## The starting design

The target was a bacterial thiamine-binding protein domain-containing protein, possibly just one domain of it, and the binder was an antibody Fv.

Target sequence: MKTIAQLTYIPLETHNPREKVQDLLEHLAQFDVQIEVGYLATTIIGHPDVVFEAIQELYKIMAVESSKFRFHVELLSPEAG

Starting design: VH: QVQLQESGPGLVKPSETLSLTCTVSGFPVAKYFWHWVRQAPGKGLEWLGVILLGSPAKYNTPFTSRLTISVDTSKNQFSLKLSSVTAADTAVYYCARLNVSNGDHWGQGTLVTVSS VL: EIVLTQSPDFQSVTPKEKVTITCRASQSVGYYLHWYQQKPDQSPKLLIKHASTLMSGIPSRFSGSGSGTDFTLTINSLEAEDAATYYCQQTWRLPYTFGQGTKLEIK

Predicted structure:
Amino acid sequence: MKTIAQLTYIPLETHNPREKVQDLLEHLAQFDVQIEVGYLATTIIGHPDVVFEAIQELYKIMAVESSKFRFHVELLSPEAG
Amino acid sequence: QVQLQESGPGLVKPSETLSLTCTVSGFPVAKYFWHWVRQAPGKGLEWLGVILLGSPAKYNTPFTSRLTISVDTSKNQFSLKLSSVTAADTAVYYCARLNVSNGDHWGQGTLVTVSS
Amino acid sequence: EIVLTQSPDFQSVTPKEKVTITCRASQSVGYYLHWYQQKPDQSPKLLIKHASTLMSGIPSRFSGSGSGTDFTLTINSLEAEDAATYYCQQTWRLPYTFGQGTKLEIK
């Protein structure tokens, strides 16, 4: 059973938004998810528990590193194995 | 399920290029971060770099001028090239998928000796 | 770069005793600190993720604690098979870094 999440991170109060996005993407290496980096968003694919853990951890990291940001998450319903 | 296997020459002459390949089984190489780590005899672990296909590789600072990591999707492999080697580059080289969600995945390691 | 400093570098320990190994980070890593065990001629094995979460199949005598910059690995009632070198690793920032290692031997 896999969950697909499309993620977009938009830091709002930084001189280096591209660097901030890159730093955040590197944290995805810690999670057992497939990663597809696109022009507009990054997609992660994996077990629902791991996908939601990744989303939560990314949000915590964003909150530590930025005072204002947008974090867009679009979820596709899981498919049976 | 996921298995990693290093391959390449065990002996390299000084000033030449060390070249290793990691063959990945059970998972597509194109979809994840893949790491190289080394360990000199009797010494600790040293992280060398990481690659995710579609993004620039990242290297540990001492190696930025000598190290190249690349991916070959047709063979489901990723590779390491370290140029201008010296005896200080003698080490066991590991390829790895360093995620902690369900455990680590390391190759068994391959010793590369730099000697005349 | 985030430097991890372990203490002690080496310890010779009597079986059944408690062992404490510390890891100090040069800057905060939150809880993105992990502990590995490595026996001679083997790949490192992940024992504890995220400072305190014990990996499946690892004996309960192993535990981890700490956050930020100060972390501890504890082995309650050391067994003979625990003779190994132990490394902390941070995954907060690239480059990932390891501590210098702590070698445990059995007296």

All structures and binding changes described here were computed, not measured. Residues are numbered sequentially along each chain, not by an antibody scheme.

The heavy chain covered the target's loop from Phe31 to Val33 and the strand after it. Heavy-chain Phe33 lay between that strand and the preceding helix, while heavy-chain Lys58 and Arg97 formed salt bridges with target Glu26 and Asp32, respectively. The light chain met the helices, around target His27, Gln30, Glu57, Ile61 and Glu65.

## Trial 1: heavy-chain 31

Heavy-chain Lys31, in CDR-H1, was changed to Tyr. The lysine had touched target Gln34, shared a backbone hydrogen bond with Ile35 and formed a salt bridge with Glu36. The variant came out ahead in the prediction and was carried forward. Tyrosine kept the backbone bond and lay against both Gln34 and Glu36, suggesting that a broad ring across this strand was worth more than the charge pair.

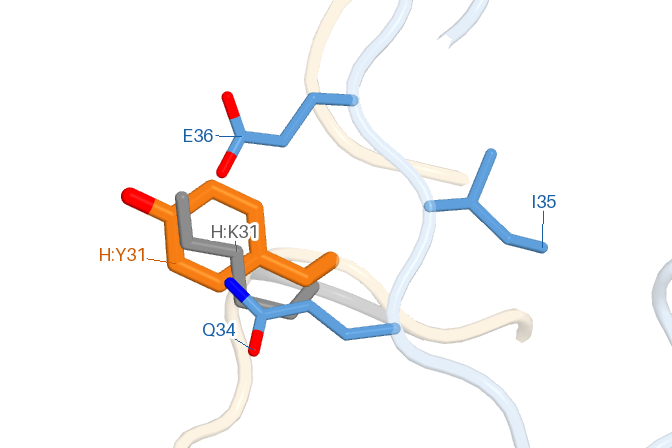
Heavy-chain Lys31 to Tyr beside target Gln34, Ile35 and Glu36, with the old side chain gray, the new one orange and target residues blue. In every panel, a dashed line is a polar contact in that particular model; the description keeps to bonds found in a majority of the models.

## Trial 2: heavy-chain 99

Heavy-chain Asn99 to Ser shortened a CDR-H3 residue that had rested on target Asp32 and hydrogen-bonded to its backbone and side chain. The prediction was about level with the best design so far, and Asn stayed. Serine kept only the bond to the backbone, so asparagine's extra contacts probably added little.

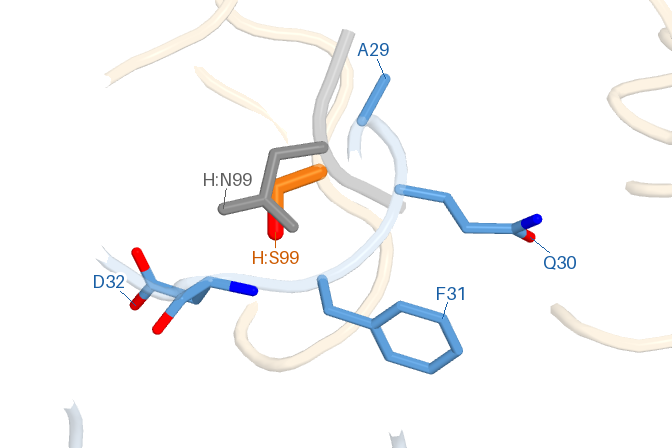
Heavy-chain Asn99 to Ser, with target Ala29 through Asp32.

## Trial 3: heavy-chain 33 and light-chain 31

This trial paired heavy-chain Phe33 to Pro with light-chain Tyr31 to Ala. The phenylalanine had covered target Leu25, Glu26, Ala29 and Ile35, and the tyrosine had hydrogen-bonded to target Glu57. The pair fell far behind in the prediction and was dropped. The binder could not be placed reliably. Losing the ring over a largely hydrophobic patch was a plausible cause, though proline's backbone constraint or the missing tyrosine could also have mattered.

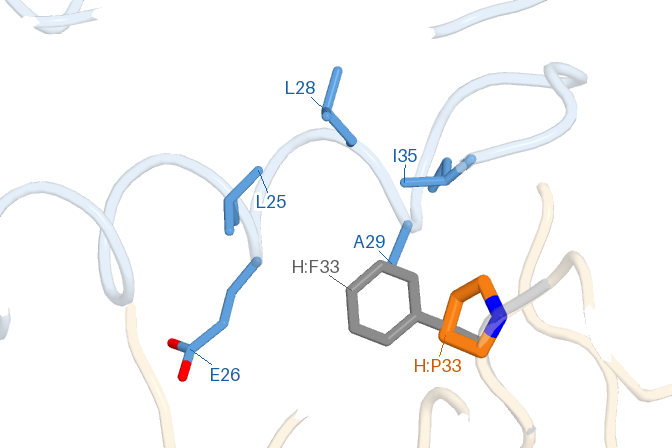
Heavy-chain Phe33 to Pro, laid onto the earlier design's pose, with target Leu25, Glu26, Leu28, Ala29 and Ile35.

## Trial 4: light-chain 31 and 32

In CDR-L1, light-chain Tyr31 went to Asp and Tyr32 to Asn. Both tyrosines had hydrogen-bonded to target Glu57, and Tyr32 had also touched target Gln30. The prediction put this variant far behind, and both tyrosines stayed. No dependable pose emerged. The shorter side chains probably could not reach Glu57, and aspartate may have been repelled by it.

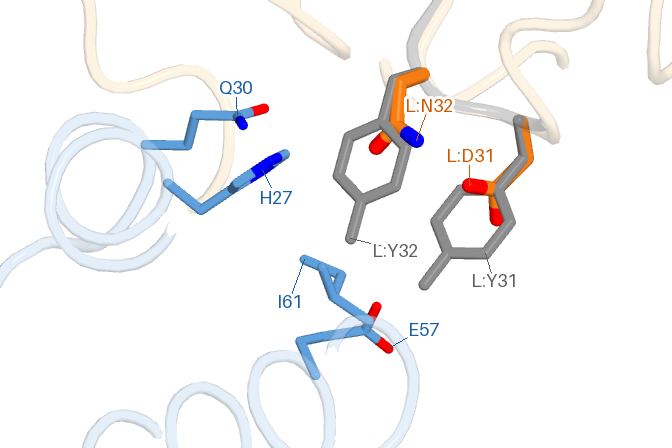
Light-chain Tyr31 to Asp and Tyr32 to Asn, laid onto the earlier design's pose, with target His27, Gln30, Glu57 and Ile61.

## Trial 5: heavy-chain 99 and light-chain 91

Heavy-chain Asn99 to Ile was combined with light-chain Thr91 to Arg. The asparagine had bonded to target Asp32, and the threonine had held target Gln30 through backbone and side-chain hydrogen bonds. Together the edits came out ahead in the prediction, and both were kept.

Isoleucine lay against Gln30 and Asp32, while arginine touched Gln30 and kept only the backbone bond. Nearby, light-chain Arg93 gained a salt bridge with target Asp23, and light-chain Trp92 reached target Glu65. These additions may have outweighed the lost hydrogen bonds, but neither edit could be credited alone.

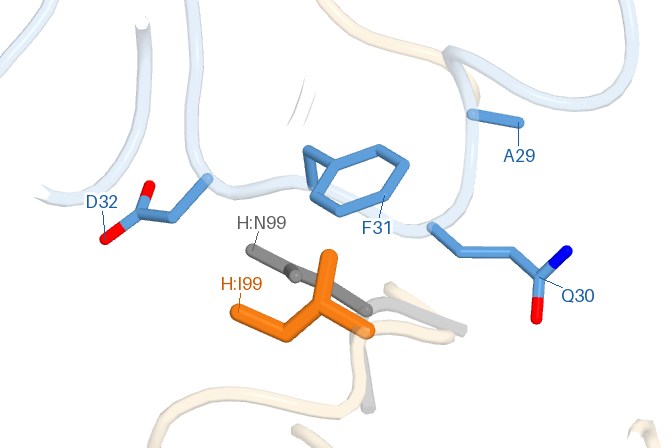
Heavy-chain Asn99 to Ile, with target Ala29 through Asp32.

## Trial 6: light-chain 32

Light-chain Tyr32 to Val replaced a ring that by then sat against target His27 and Ile61 and hydrogen-bonded to Glu57. The edit landed far behind in the prediction and was discarded. The modelled placement was too uncertain to read contacts from. Valine is hydrophobic but short and has no hydroxyl, so the site appeared to need tyrosine's reach, its polar tip or both.

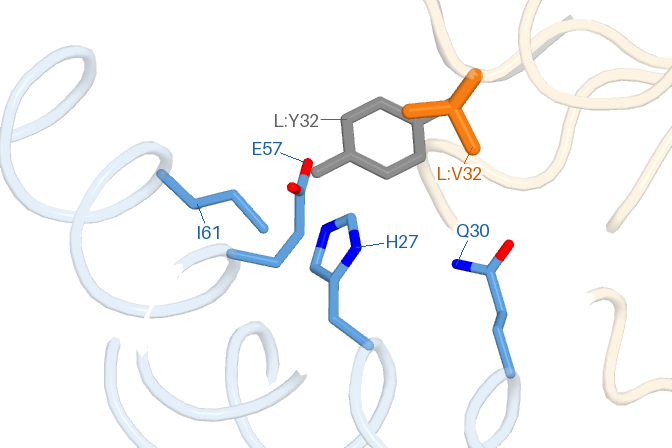
Light-chain Tyr32 to Val, laid onto the earlier design's pose, with target His27, Gln30, Glu57 and Ile61.

## Trial 7: heavy-chain 98

Heavy-chain Leu98, which had only grazed target Ala29 and Gln30, was changed to Trp. This came out behind in the prediction, so Leu stayed. The larger ring merely brushed Ala29, while heavy-chain Val100 and light-chain Arg91 lost backbone hydrogen bonds to target Gln30. The added bulk probably disturbed its neighbours.

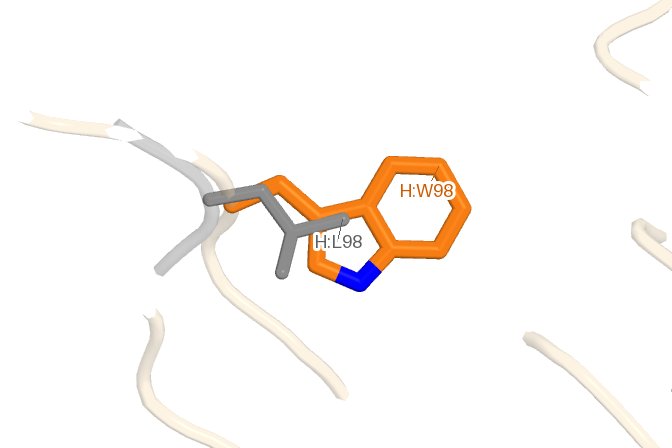
Heavy-chain Leu98 to Trp, with no target residue close enough to be drawn.

## Trial 8: heavy-chain 99 and 102

Heavy-chain Ile99 went back to Asn, alongside heavy-chain Asn102 to Thr. The isoleucine had contacted target Gln30 and Asp32, whereas Asn102 had no consistent partner. The variant finished behind in the prediction and was set aside. Both new residues only skimmed the target, and light-chain Arg91 lost its hold on target Gln30. That fitted a packing role for isoleucine without isolating it.

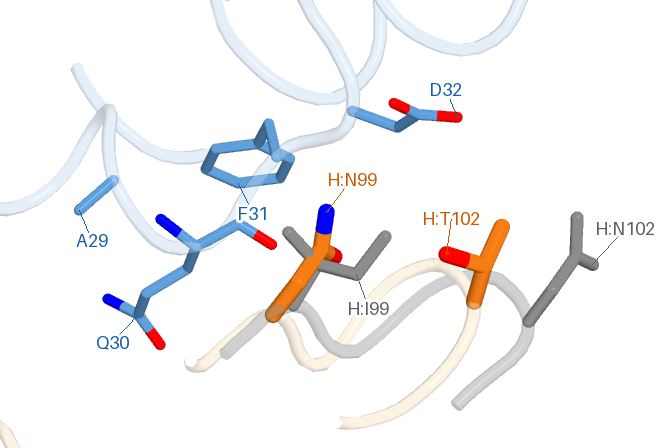
Heavy-chain Ile99 to Asn and Asn102 to Thr, with target Ala29 through Asp32.

## Trial 9: heavy-chain 98

Heavy-chain Leu98 to His revisited the residue at the fringe of target Ala29 and Gln30. The prediction placed it behind the best design so far, and it was not kept. Histidine made the same faint contacts, but heavy-chain Ile99 lost touch with target Asp32, and light-chain Arg91 lost its bond to Gln30. As with tryptophan, the cost seemed indirect.

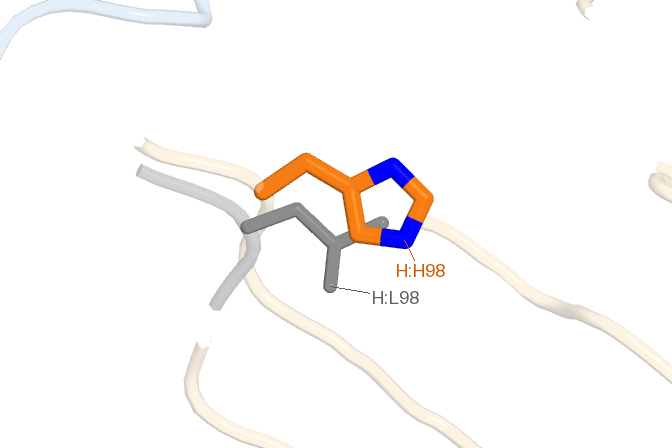
Heavy-chain Leu98 to His, with no target residue near enough to be shown.

## Trial 10: light-chain 32 and 96

Light-chain Tyr32 to Ile came with light-chain Tyr96 to Glu. The first tyrosine had engaged target His27, Glu57 and Ile61, and the second had lightly brushed target Glu26, Ala29 and Gln30. The result was far behind in the prediction, and neither edit was retained.

The pose shifted, leaving isoleucine against Glu26 and the new glutamate just reaching Gln30. Heavy-chain Lys58 lost its salt bridge to target Glu26. Removing Tyr32 may have been enough, given the valine result, though an added acid near Glu26 could have contributed.

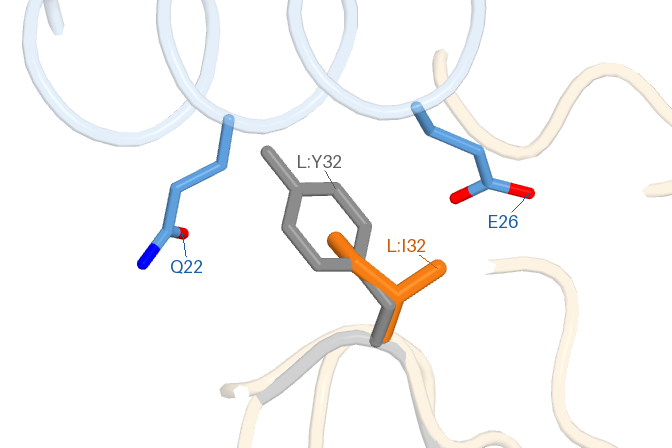
Light-chain Tyr32 to Ile, with the old binder laid onto the new pose beside target Gln22 and Glu26.

## Trial 11: heavy-chain 104 and light-chain 91

Heavy-chain Asp104 was changed to Pro, and light-chain Arg91 returned to Thr. The aspartate had no lasting target contact, while the arginine had leaned on target Gln30 and bonded to it through the backbone. This pair came out ahead in the prediction and became the best design so far.

Threonine restored the second hydrogen bond to Gln30, although light-chain Arg93 lost its contacts with target Asp23 in this comparison. Proline made no regular contact, so the contacts did not explain any part it played. Arginine was evidently not essential at light-chain 91.

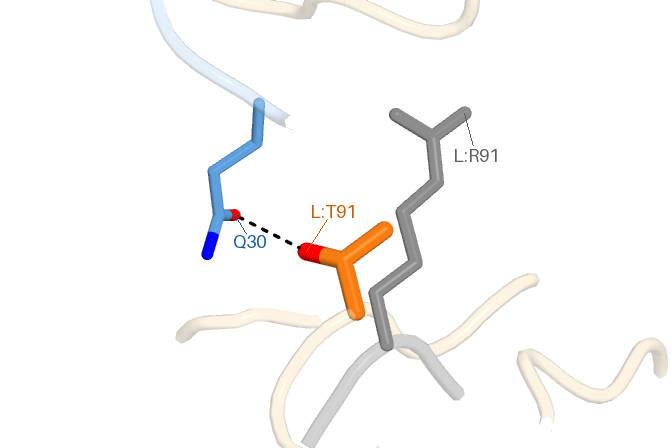
Light-chain Arg91 to Thr, with target Gln30.

## Trial 12: heavy-chain 32

Heavy-chain Tyr32 to Gln replaced a ring that had rested on target Val33 and Gln34. In the prediction it moved ahead, and it was carried forward. Glutamine hydrogen-bonded to the backbone of target Phe31 and Val33, and heavy-chain Phe27 regained contact with Gln34. A flexible amide probably matched the loop's exposed backbone better than the ring had.

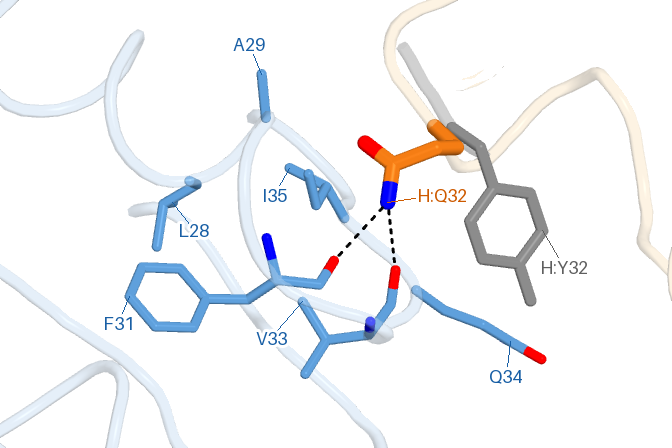
Heavy-chain Tyr32 to Gln, with target residues including Phe31, Val33 and Gln34.

## Trial 13: heavy-chain 52 and 98

The edits were heavy-chain Leu52 to Val, in CDR-H2, and heavy-chain Leu98 to Gln. Leu52 had sat against target Ile35, and Leu98 had grazed target Ala29 and Gln30. The variant came out behind in the prediction, so both leucines remained. Valine touched target Val37 instead, glutamine stayed peripheral, and heavy-chain Ser101 traded contacts with target Phe31 and Asp32 for a bond to Gln30. Either reduced reach or an unsettled CDR-H3 could have been responsible.

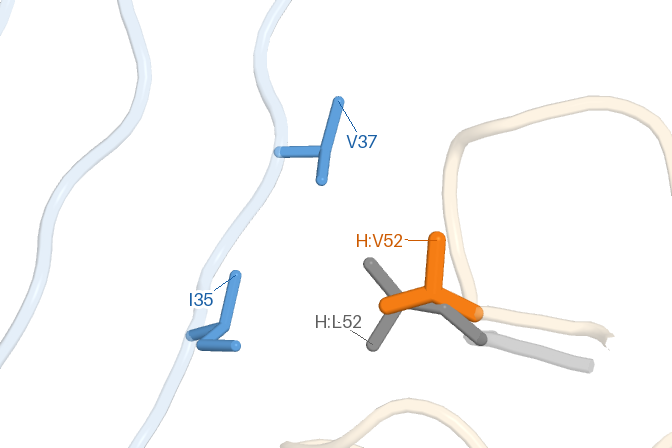
Heavy-chain Leu52 to Val, with target Ile35 and Val37.

## Trial 14: heavy-chain 27

Heavy-chain Phe27 to Ser removed a ring that had touched target Gln34. It fell behind in the prediction and was dropped. Serine found no stable contact, and heavy-chain Gln32 lost both bonds to the target backbone, suggesting that the ring also helped position CDR-H1.

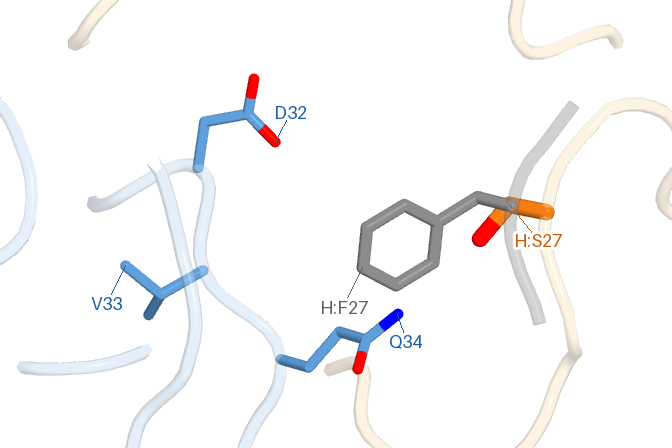
Heavy-chain Phe27 to Ser, with target Asp32, Val33 and Gln34.

## Trial 15: heavy-chain 99 and 102

Heavy-chain Ile99 to Asp was paired with heavy-chain Asn102 to Thr. The isoleucine had spanned target Gln30, Phe31 and Asp32, and the asparagine by then touched and hydrogen-bonded to Asp32. The prediction came out about even, leaving the best design so far unchanged. Threonine reproduced asparagine's contacts, and aspartate still met Gln30 and Phe31 but sat near the like charge of Asp32. The contacts did not explain why this carried no clear cost.

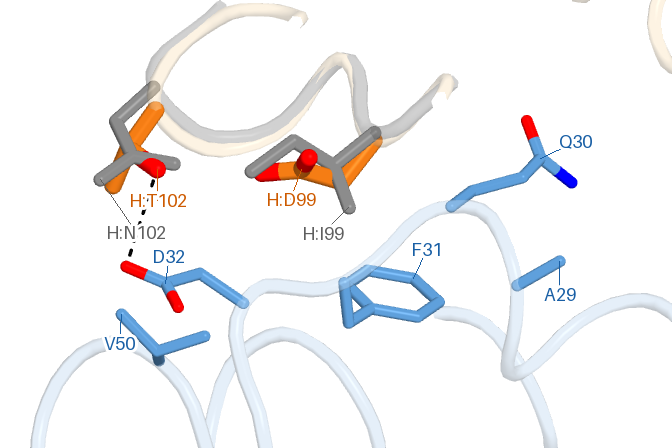
Heavy-chain Ile99 to Asp and Asn102 to Thr, with target Ala29 through Asp32 and Val50.

## The final design

The best design overall came from trial 12: VH: QVQLQESGPGLVKPSETLSLTCTVSGFPVAYQFWHWVRQAPGKGLEWLGVILLGSPAKYNTPFTSRLTISVDTSKNQFSLKLSSVTAADTAVYYCARLIVSNGPHWGQGTLVTVSS VL: EIVLTQSPDFQSVTPKEKVTITCRASQSVGYYLHWYQQKPDQSPKLLIKHASTLMSGIPSRFSGSGSGTDFTLTINSLEAEDAATYYCQQTWRLPYTFGQGTKLEIK

It differed from the start by heavy-chain Tyr31, Gln32, Ile99 and Pro104. It came out far ahead of the start in the prediction, with a confidently modelled interface.

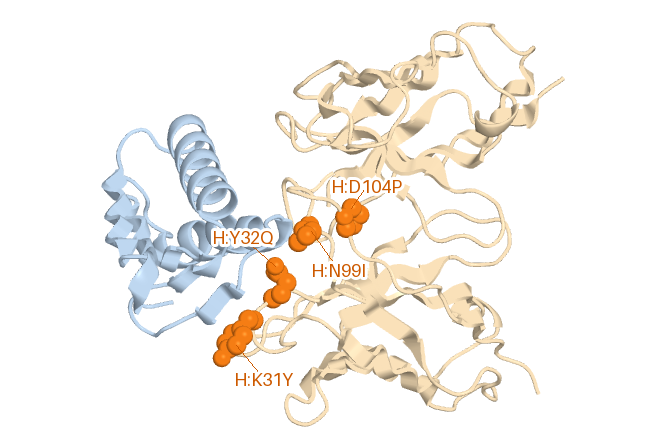
The final complex, with the target pale blue, the binder pale orange and side chains that differ from the start as orange spheres.

## What this target wants

Along the target's strand, the predictions favored aromatic rings at heavy-chain 27 and 31, with glutamine at heavy-chain 32 bonding to the adjoining loop's backbone. Hydrophobic heavy-chain Phe33 and Leu52 covered target Ile35, though neither was tested alone. On the helices, they favored tyrosine at light-chain 32, reaching target Glu57 alongside light-chain Tyr31. Every variant lacking light-chain Tyr32 fell far behind.

Between these regions, the favored design held target Gln30 with a small hydroxyl side chain at light-chain 91 and with the CDR-H3 backbone. Isoleucine suited heavy-chain 99, although aspartate was tolerated in one pairing. Basic residues at heavy-chain 58 and 97 and light-chain 93 met the target's acids, but were never varied.

The predictions argued against shrinking the aromatics at light-chain 32 and heavy-chain 27, and against putting a ring at heavy-chain 98, where even a residue that hardly met the target appeared to influence its neighbours' contacts.